The target was a DUF4148 domain-containing protein from Paraburkholderia. Its binding site was a largely helical surface on which arginine and lysine side chains lay among polar and aromatic ones.

Target sequence: MMHPQRVTAAMLLAAAGWSAGAWGQLHSADEAIQSAGRAAHFGSAVCGFTADQVAHYKAKLRASTPEANDFDYQWNYGWTQQERSLLQYQTLRTTNPQAYAERAKGDCNRLRFRIKNTRAAASGGGPETTKP

Starting binder, a nanobody (VHH): EVQLVESGGGVVQPGGSLRLSCAASGFTISEYPMYWYRQAAGIERELIASIYPNGFTPYADSVKGRFTISRDNSENTMYLQMNSLRAEDTGLYYCVKSNSPDGLLFLDDRVWGQGTLVTVSS

Predicted starting complex, target first:
């Protein structure tokens, strides 16, 4: 399936001889930035990420989303979105510290996996992909 | 009801290949993060590959270059192509679904398959 076009809007897919095969995601840069803001907040609050690590991740994400209209707005939106989940983690930490430790270990491992691959998102302007 | 059914495990010699499948039902596989984990005897489950809705596919260092995660949205199925298999790849392989679009919005709710056994031995 390489189509722009399935019937979708059209975003945008179009390398030269490539019919811009679509992954049916509207606003995919905005969603990716919001998701990264959520991830950064989780990393800071649960996984011990330092301000420098967060800033570095943010810079990498900005470099990989040059088409974004308002990067800082989308990042901060995602960062703020994460607050409710973090309250749930804090409650779990208080009520069942062992379950918290196990869940946080798994989630932080998945998050480190994700962040390690952010810089290698593109292999030539195609869809977001990651390299080790 | 969400279900994940793994298949494709078996016995293979070192250097061989296997392709695992995870047939999903009850949800659209491309809308959620999906993972492959493996568990060797006596060891904690290990995350080895992930695929996100936006196409990111990070891998554990132990499998990079040998394993490839992919999905076929028309079949609602995730795959793990395993090449250049080694004895240490032996274990029970699970597919796992997150219940949030980036795996971070909800405290719980991972769905696990039952696993498919991979044995690499000469």

All structures and binding effects described here were computed and would need confirming by experiment. Residues were numbered sequentially along each chain, without an antibody scheme. In the starting model, the binder's CDR3 reached target Arg38, Phe42, Tyr89 and Arg103, while its framework and CDR2 lay along the target helix bearing Arg110, Phe113 and Asn117. Each candidate was made from, and compared with, the current lead, initially the starting design.

Predicted affinity following p.Asn54Lys/p.Leu107Ile turned out lower. Binder Asn54, in CDR2, had made no lasting contact, whereas Leu107, in CDR3, had rested against target Gln88, Tyr89, Leu92 and Arg103, its backbone hydrogen-bonded to the last. The candidate could not be placed reliably on the target, and the effect of the added charge could not be separated from that of the altered branching.

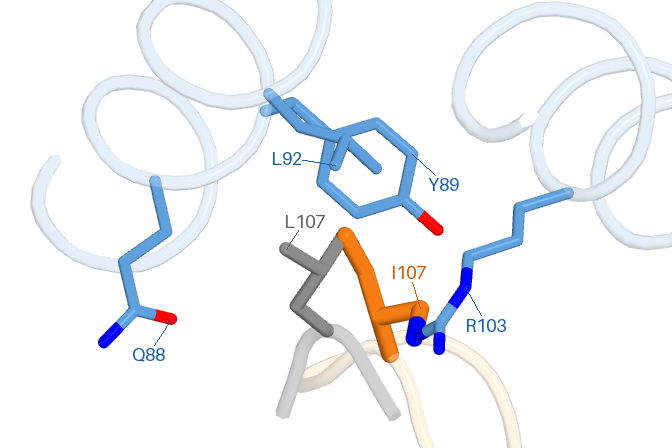
The p.Leu107Ile replacement, with the old side chain in gray, the new in orange, and target Gln88, Tyr89, Leu92 and Arg103 in blue. In every panel, a dashed line is a polar contact in that particular model; a bond that most other predictions lack is treated as absent in the text.

With p.Tyr59Phe, the candidate was predicted to be a poorer binder than the current lead. Tyr59, in the binder's CDR2, had only grazed target Phe113 and Asn117, yet removing its hydroxyl left no dependable binding arrangement. Such slight contacts did not explain the loss.

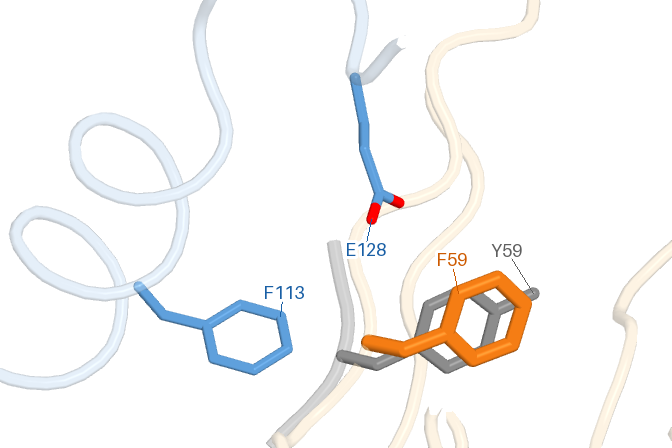
The p.Tyr59Phe replacement, shown with target Phe113 and Glu128.

Introducing p.Leu104Asn/p.Asp108Trp into CDR3 lowered modelled binding. Binder Leu104 had lain against target Ala39 and Phe42, with backbone hydrogen bonds to Gln82 and Ser85, while binder Asp108 had scarcely reached target Arg103. No reliable complex emerged. A polar amide may have suited the nonpolar patch poorly, although the bulky tryptophan could also have been responsible.

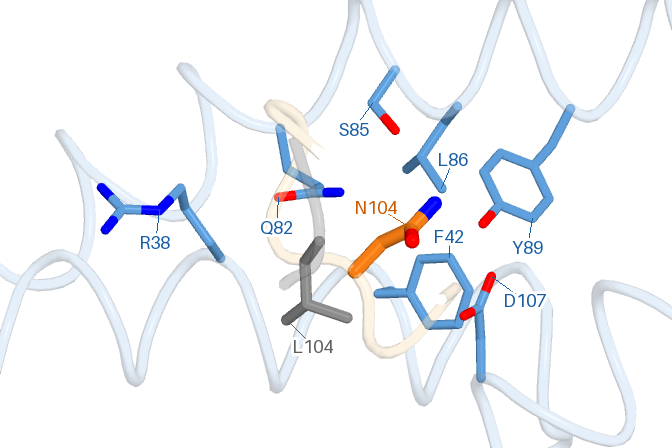
The p.Leu104Asn replacement, laid onto the earlier pose among target Arg38, Phe42, Gln82 and Ser85.

Binding was evaluated for p.Leu105Gly/p.Arg110Tyr, which helped in the prediction, and this candidate became the current lead. In CDR3, Leu105 had leaned on target Arg38, whereas Gly105 hydrogen-bonded through its backbone to target Tyr89 and Arg103. The binder's Arg110 had formed a salt bridge with target Asp107 but sat near the target's positive Arg103 and Arg110. The neutral tyrosine hydrogen-bonded to target Asp107 and Arg110 and still packed against the latter. Binder Phe106 also gained contact with target Ser85, while binder Leu104 lost its backbone bonds. Reduced repulsion and a more pliable loop were both plausible contributors.

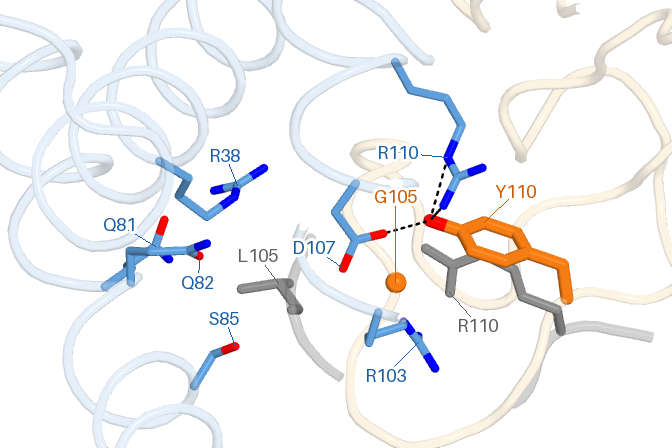
The p.Leu105Gly/p.Arg110Tyr replacements, with target Arg38, Ser85, Arg103, Asp107 and Arg110.

The binder bearing p.Pro58Tyr was predicted to underperform the current lead by a wide margin. Pro58, in CDR2, had fitted against target Phe113 and Asn117, and the candidate had no well-defined position on the target. A large aromatic ring may have been unable to reproduce the fit of the compact proline.

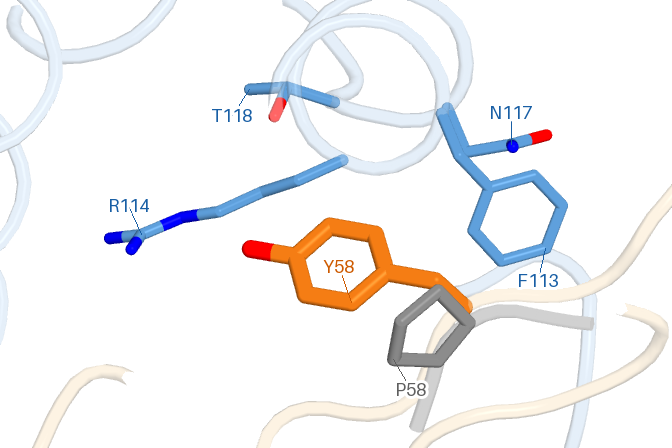
The p.Pro58Tyr replacement, with target Phe113, Arg114, Asn117 and Thr118.

Computed affinity following p.Phe56Tyr/p.Pro58Asp was far lower. Binder Phe56 had covered target Asn117 and Thr118, extending the CDR2 contact made by Pro58. Both replacements made this face more polar, but without a trustworthy complex their new contacts could not be assigned.

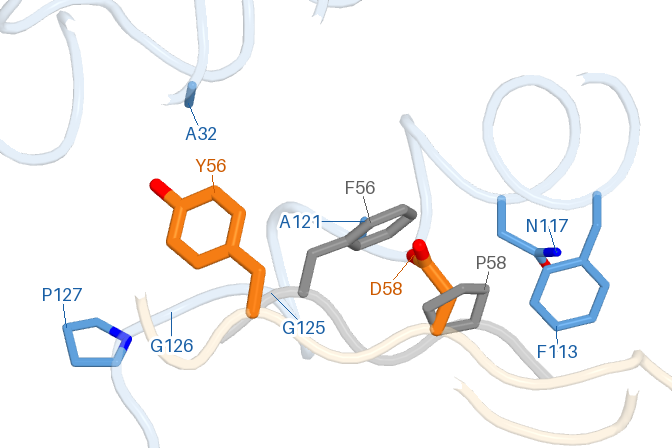
The p.Phe56Tyr/p.Pro58Asp replacements, with target Phe113, Asn117 and Ala121.

With p.Pro58Asp alone, the candidate was expected to be a far poorer binder than the current lead. Again no reliable arrangement emerged, so the aspartate was sufficient for a large loss. Since tyrosine had also failed here, the packing against target Phe113 and Asn117 probably depended on proline's shape or its restraint of the backbone.

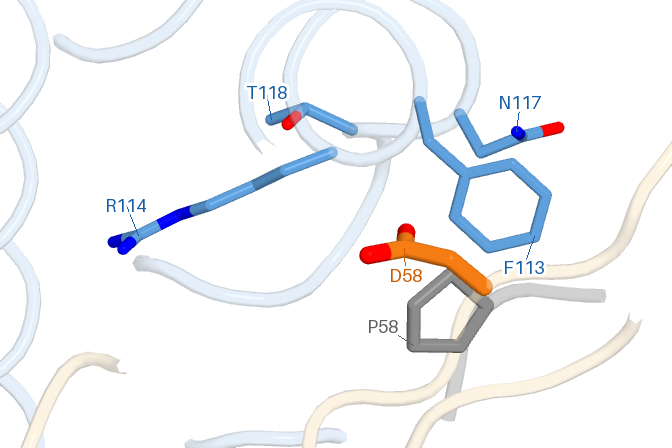
The p.Pro58Asp replacement, with target Phe113, Arg114, Asn117 and Thr118.

Introducing p.Phe56Gln/p.Asp102Tyr lowered predicted binding. Binder Gln56 kept none of the phenylalanine's steady contacts. In CDR3, Asp102 had formed a salt bridge with target Arg38, a hydrogen bond to Ser35 and a backbone bond to Arg114, whereas the tyrosine merely brushed Ser35 and Arg38. The binder shifted on the target, and either loss could have contributed.

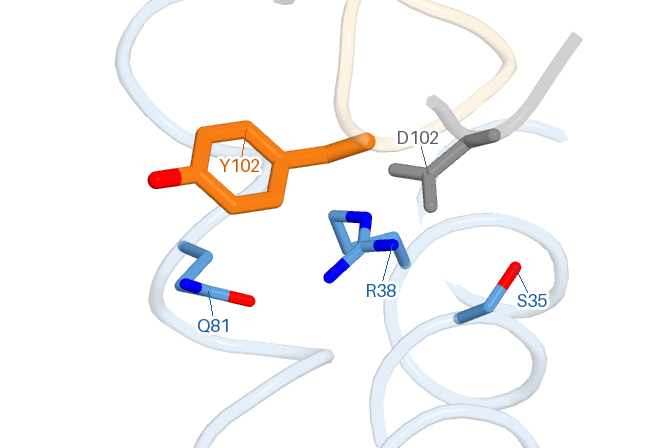
The p.Asp102Tyr replacement, with target Ser35, Arg38 and Gln81.

Binding was next computed for p.Asp102Pro, which hurt it. The proline made only glancing contact with target Arg114, and the bonds to Ser35 and Arg38 were gone. This single replacement suggested that the carboxylate mattered, although proline may also have distorted the loop.

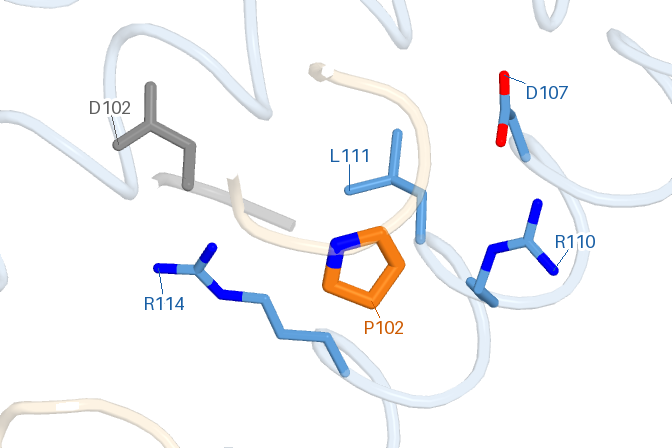
The p.Asp102Pro replacement, with the old binder laid onto the new pose beside target Asp107, Arg110, Leu111 and Arg114.

The binder bearing p.Leu104Phe outperformed the current lead in predicted binding and took its place. Where leucine had contacted target Ala39 and Phe42, the phenylalanine reached Ala39, Asp107, Arg110, Leu111 and Arg114. Backbone hydrogen bonds also appeared from binder Gly103 to target Arg110 and from binder Gly105 to target Gln82. The larger nonpolar ring seemed to fill the space between the helices more fully.

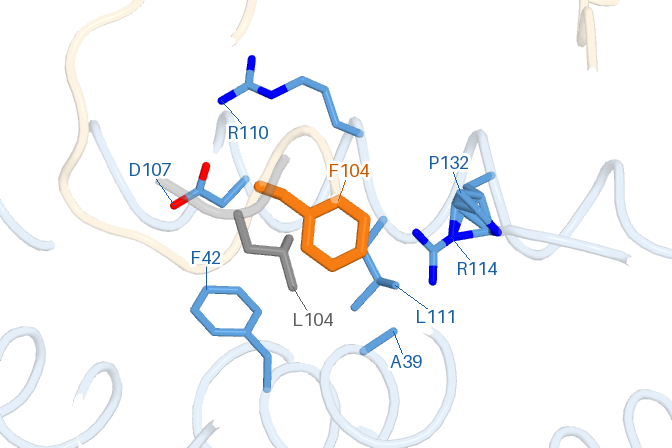
The p.Leu104Phe replacement, with target Ala39, Phe42, Asp107, Arg110, Leu111 and Arg114.

Predicted affinity following p.Pro53Asn/p.Leu107Gly turned out higher, and both replacements were carried forward. Binder position 53, in CDR2, made no stable contact before or after. Gly107 gave up the leucine's packing on target Gln88, Tyr89 and Leu92 and only skimmed Arg103. However, the backbone of binder Gly105 now bonded to target Arg103 and Asp107, and binder Phe104 exchanged contact with target Arg114 for Arg38. Hydrogen bonds from binder Asp102 to target Ser35 and from binder Gly103 to target Arg110 disappeared. Glycine may have let CDR3 settle more favorably, but neither replacement was tested alone.

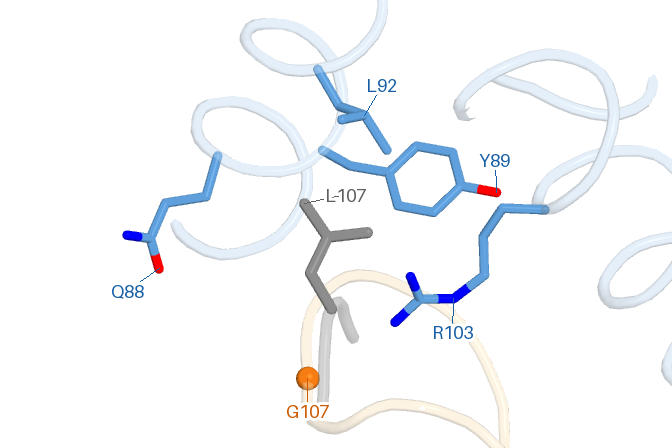
The p.Leu107Gly replacement, with target Gln88, Tyr89, Leu92 and Arg103.

With p.Phe104Trp/p.Tyr110Glu, the candidate was predicted to be about on par with the current lead, which was retained. Binder Trp104 lay against target Ala39, Phe42 and Leu111, with a backbone bond to Gln82. Binder Glu110 formed a salt bridge with target Arg110 but approached the similarly charged target Asp107. Binder Gly105 and Asp108 lost their backbone bonds, while Phe56, Asn99 and Phe106 gained contacts, so gains and losses may have cancelled.

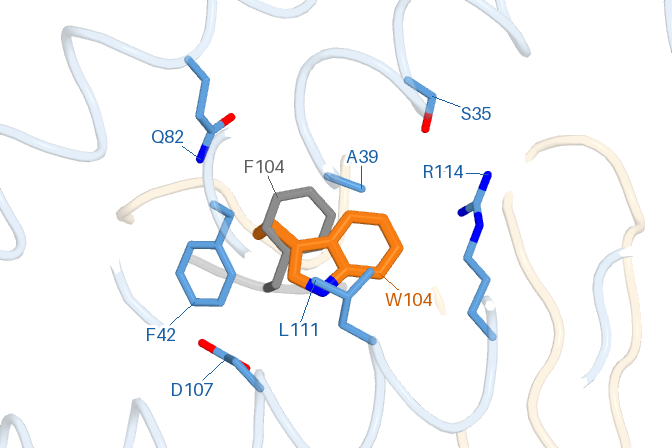
The p.Phe104Trp replacement, with target Ala39, Phe42, Gln82 and Leu111.

Introducing p.Asn99Arg/p.Phe104Tyr sharply lowered modelled binding. Asn99, in CDR3, had rested on target Arg103. The arginine kept that contact and added a hydrogen bond to target Tyr89 and a salt bridge with Asp107, but brought like charges together. Binder Tyr104 made the same contacts as the tryptophan had, and Gly105 and Asp108 again lost their backbone bonds. Repulsion from target Arg103 was therefore a possible cause, though not an isolated one.

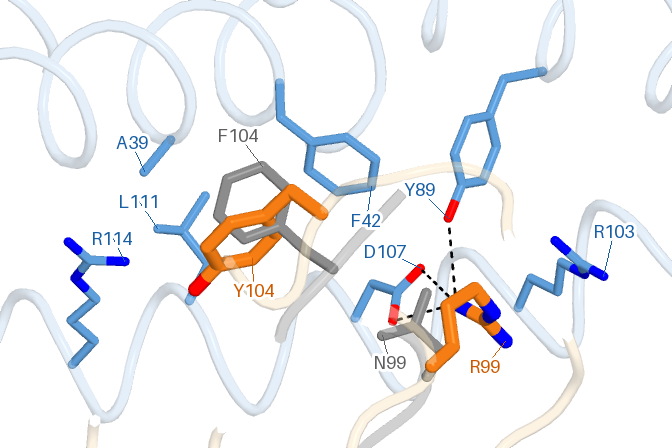
The p.Asn99Arg/p.Phe104Tyr replacements, with target Ala39, Phe42, Tyr89, Arg103 and Asp107.

Binding was estimated for p.Gly55Tyr/p.Gly105Ser, which hurt it greatly in the model. Binder Gly55, in CDR2, had made no persistent contact. In a shifted complex, the tyrosine met target Ala29, Ala32 and Thr65 and hydrogen-bonded to Glu67. Binder Ser105, however, lost the glycine's bonds to target Arg103 and Asp107 and hardly reached Ser85. New contacts outside the site evidently did not ensure a better design.

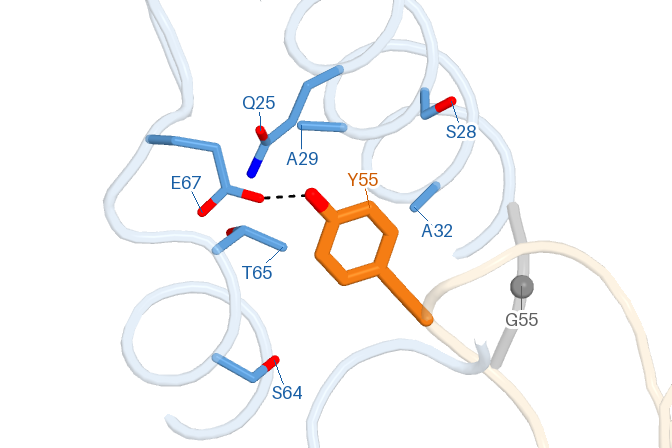
The p.Gly55Tyr replacement, with the old binder laid onto the new pose beside target Ala29, Ala32, Thr65 and Glu67.

The binder bearing p.Phe104Leu/p.Gly105Leu, which restored two starting residues, fell far short of the current lead in computed binding. Leu104 held target Ala39 and Phe42 and bonded through its backbone to Gln82, but no longer reached Arg38 or Asp107. Binder Leu105 only grazed target Gln82 and Ser85, without the bonds to Arg103 and Asp107. Like serine, it may have prevented a backbone approach open to glycine.

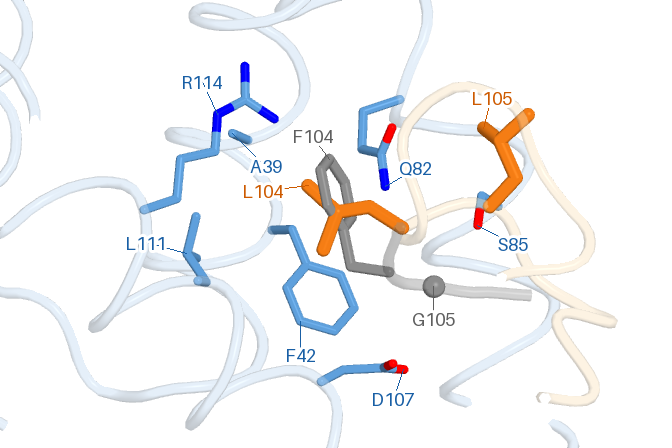
The p.Phe104Leu/p.Gly105Leu replacements, with target Ala39, Phe42, Gln82, Ser85 and Asp107.

Predicted affinity following p.Phe56Tyr/p.Pro58Asp, now applied to the newer lead, was again far lower. The binder shifted, its Tyr56 leaving target Asn117 and Thr118 for Gly126, and its Asp58 keeping target Phe113 but losing Asn117. This was consistent with a loosened CDR2 hold on the end of the helix.

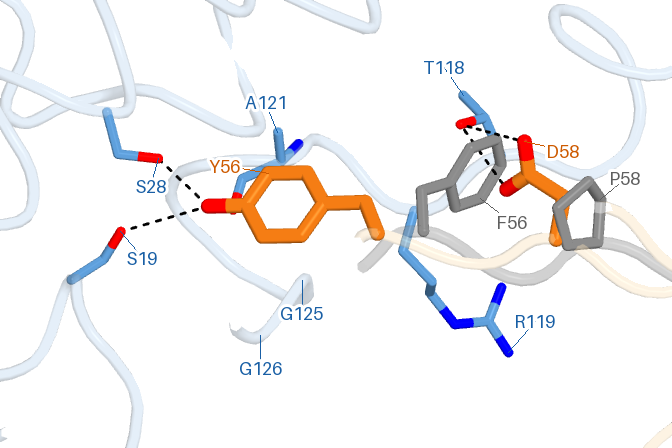
The p.Phe56Tyr/p.Pro58Asp replacements, with target Thr118, Arg119, Ala121 and Gly126.

With p.Phe56Tyr/p.Gly105Ser, the candidate was expected to bind far more poorly than the current lead. Binder Tyr56 stayed against target Asn117 and hydrogen-bonded to the backbone of Arg119, but left Thr118. Binder Ser105 again lacked the glycine's backbone bonds. As in the earlier serine candidate, binder Phe104 lost target Arg38 and binder Tyr110 lost target Arg103, a recurrence that implicated the serine without clearing the tyrosine.

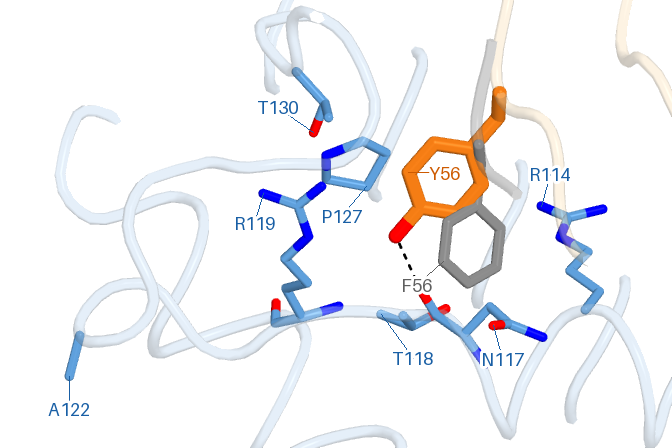
The p.Phe56Tyr replacement, with target Arg114, Asn117, Thr118 and Arg119.

Introducing p.Asp102Tyr alone greatly lowered predicted binding. The tyrosine lay against target Arg38 but could not replace the salt bridge. The binder moved, its Phe104 lost target Arg38, and its Gly105 and Asp108 lost backbone bonds to target Asp107 and Arg103, respectively. The charge pair thus appeared to help position the surrounding loop.

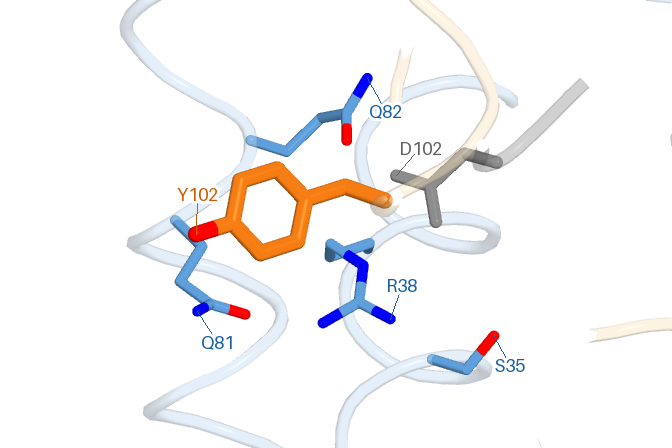
The p.Asp102Tyr replacement, with target Ser35, Arg38, Gln81 and Gln82.

The best design overall carried p.Pro53Asn/p.Leu104Phe/p.Leu105Gly/p.Leu107Gly/p.Arg110Tyr. It was predicted to bind far better than the starting design, although its interface was modelled with only moderate confidence.

Final sequence: EVQLVESGGGVVQPGGSLRLSCAASGFTISEYPMYWYRQAAGIERELIASIYNNGFTPYADSVKGRFTISRDNSENTMYLQMNSLRAEDTGLYYCVKSNSPDGFGFGDDYVWGQGTLVTVSS

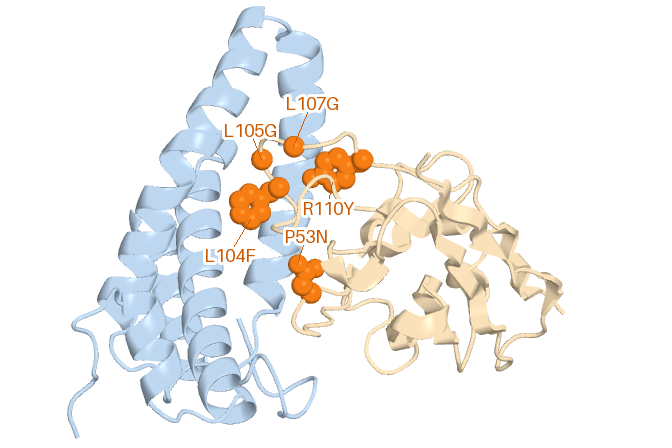
The whole final complex, with the target in pale blue, the binder in pale orange and the side chains that differ from the start as orange spheres.

Taken together, the predictions favored a CDR3 with aspartate at 102 to pair with target Arg38, and phenylalanine at 104 against target Ala39 and Phe42, where tryptophan was tolerated in one combination. They also favored glycine at binder position 105, whose backbone bonded to target Arg103 and Asp107, glycine at binder position 107, and a neutral, hydrogen-bonding tyrosine at 110, although these preferences rested on paired replacements. In CDR2, they favored keeping Phe56 and Pro58 against target Phe113, Asn117 and Thr118, along with binder Tyr59. The framework contacts, including salt bridges from binder Glu44 and Asp61 to target Lys105 and Lys116, were retained but never varied. The changes to avoid, on these predictions, were replacement of binder Pro58 or Asp102 and, less certainly, a side chain at 105, added polarity at 56, or positive charge beside target Arg103.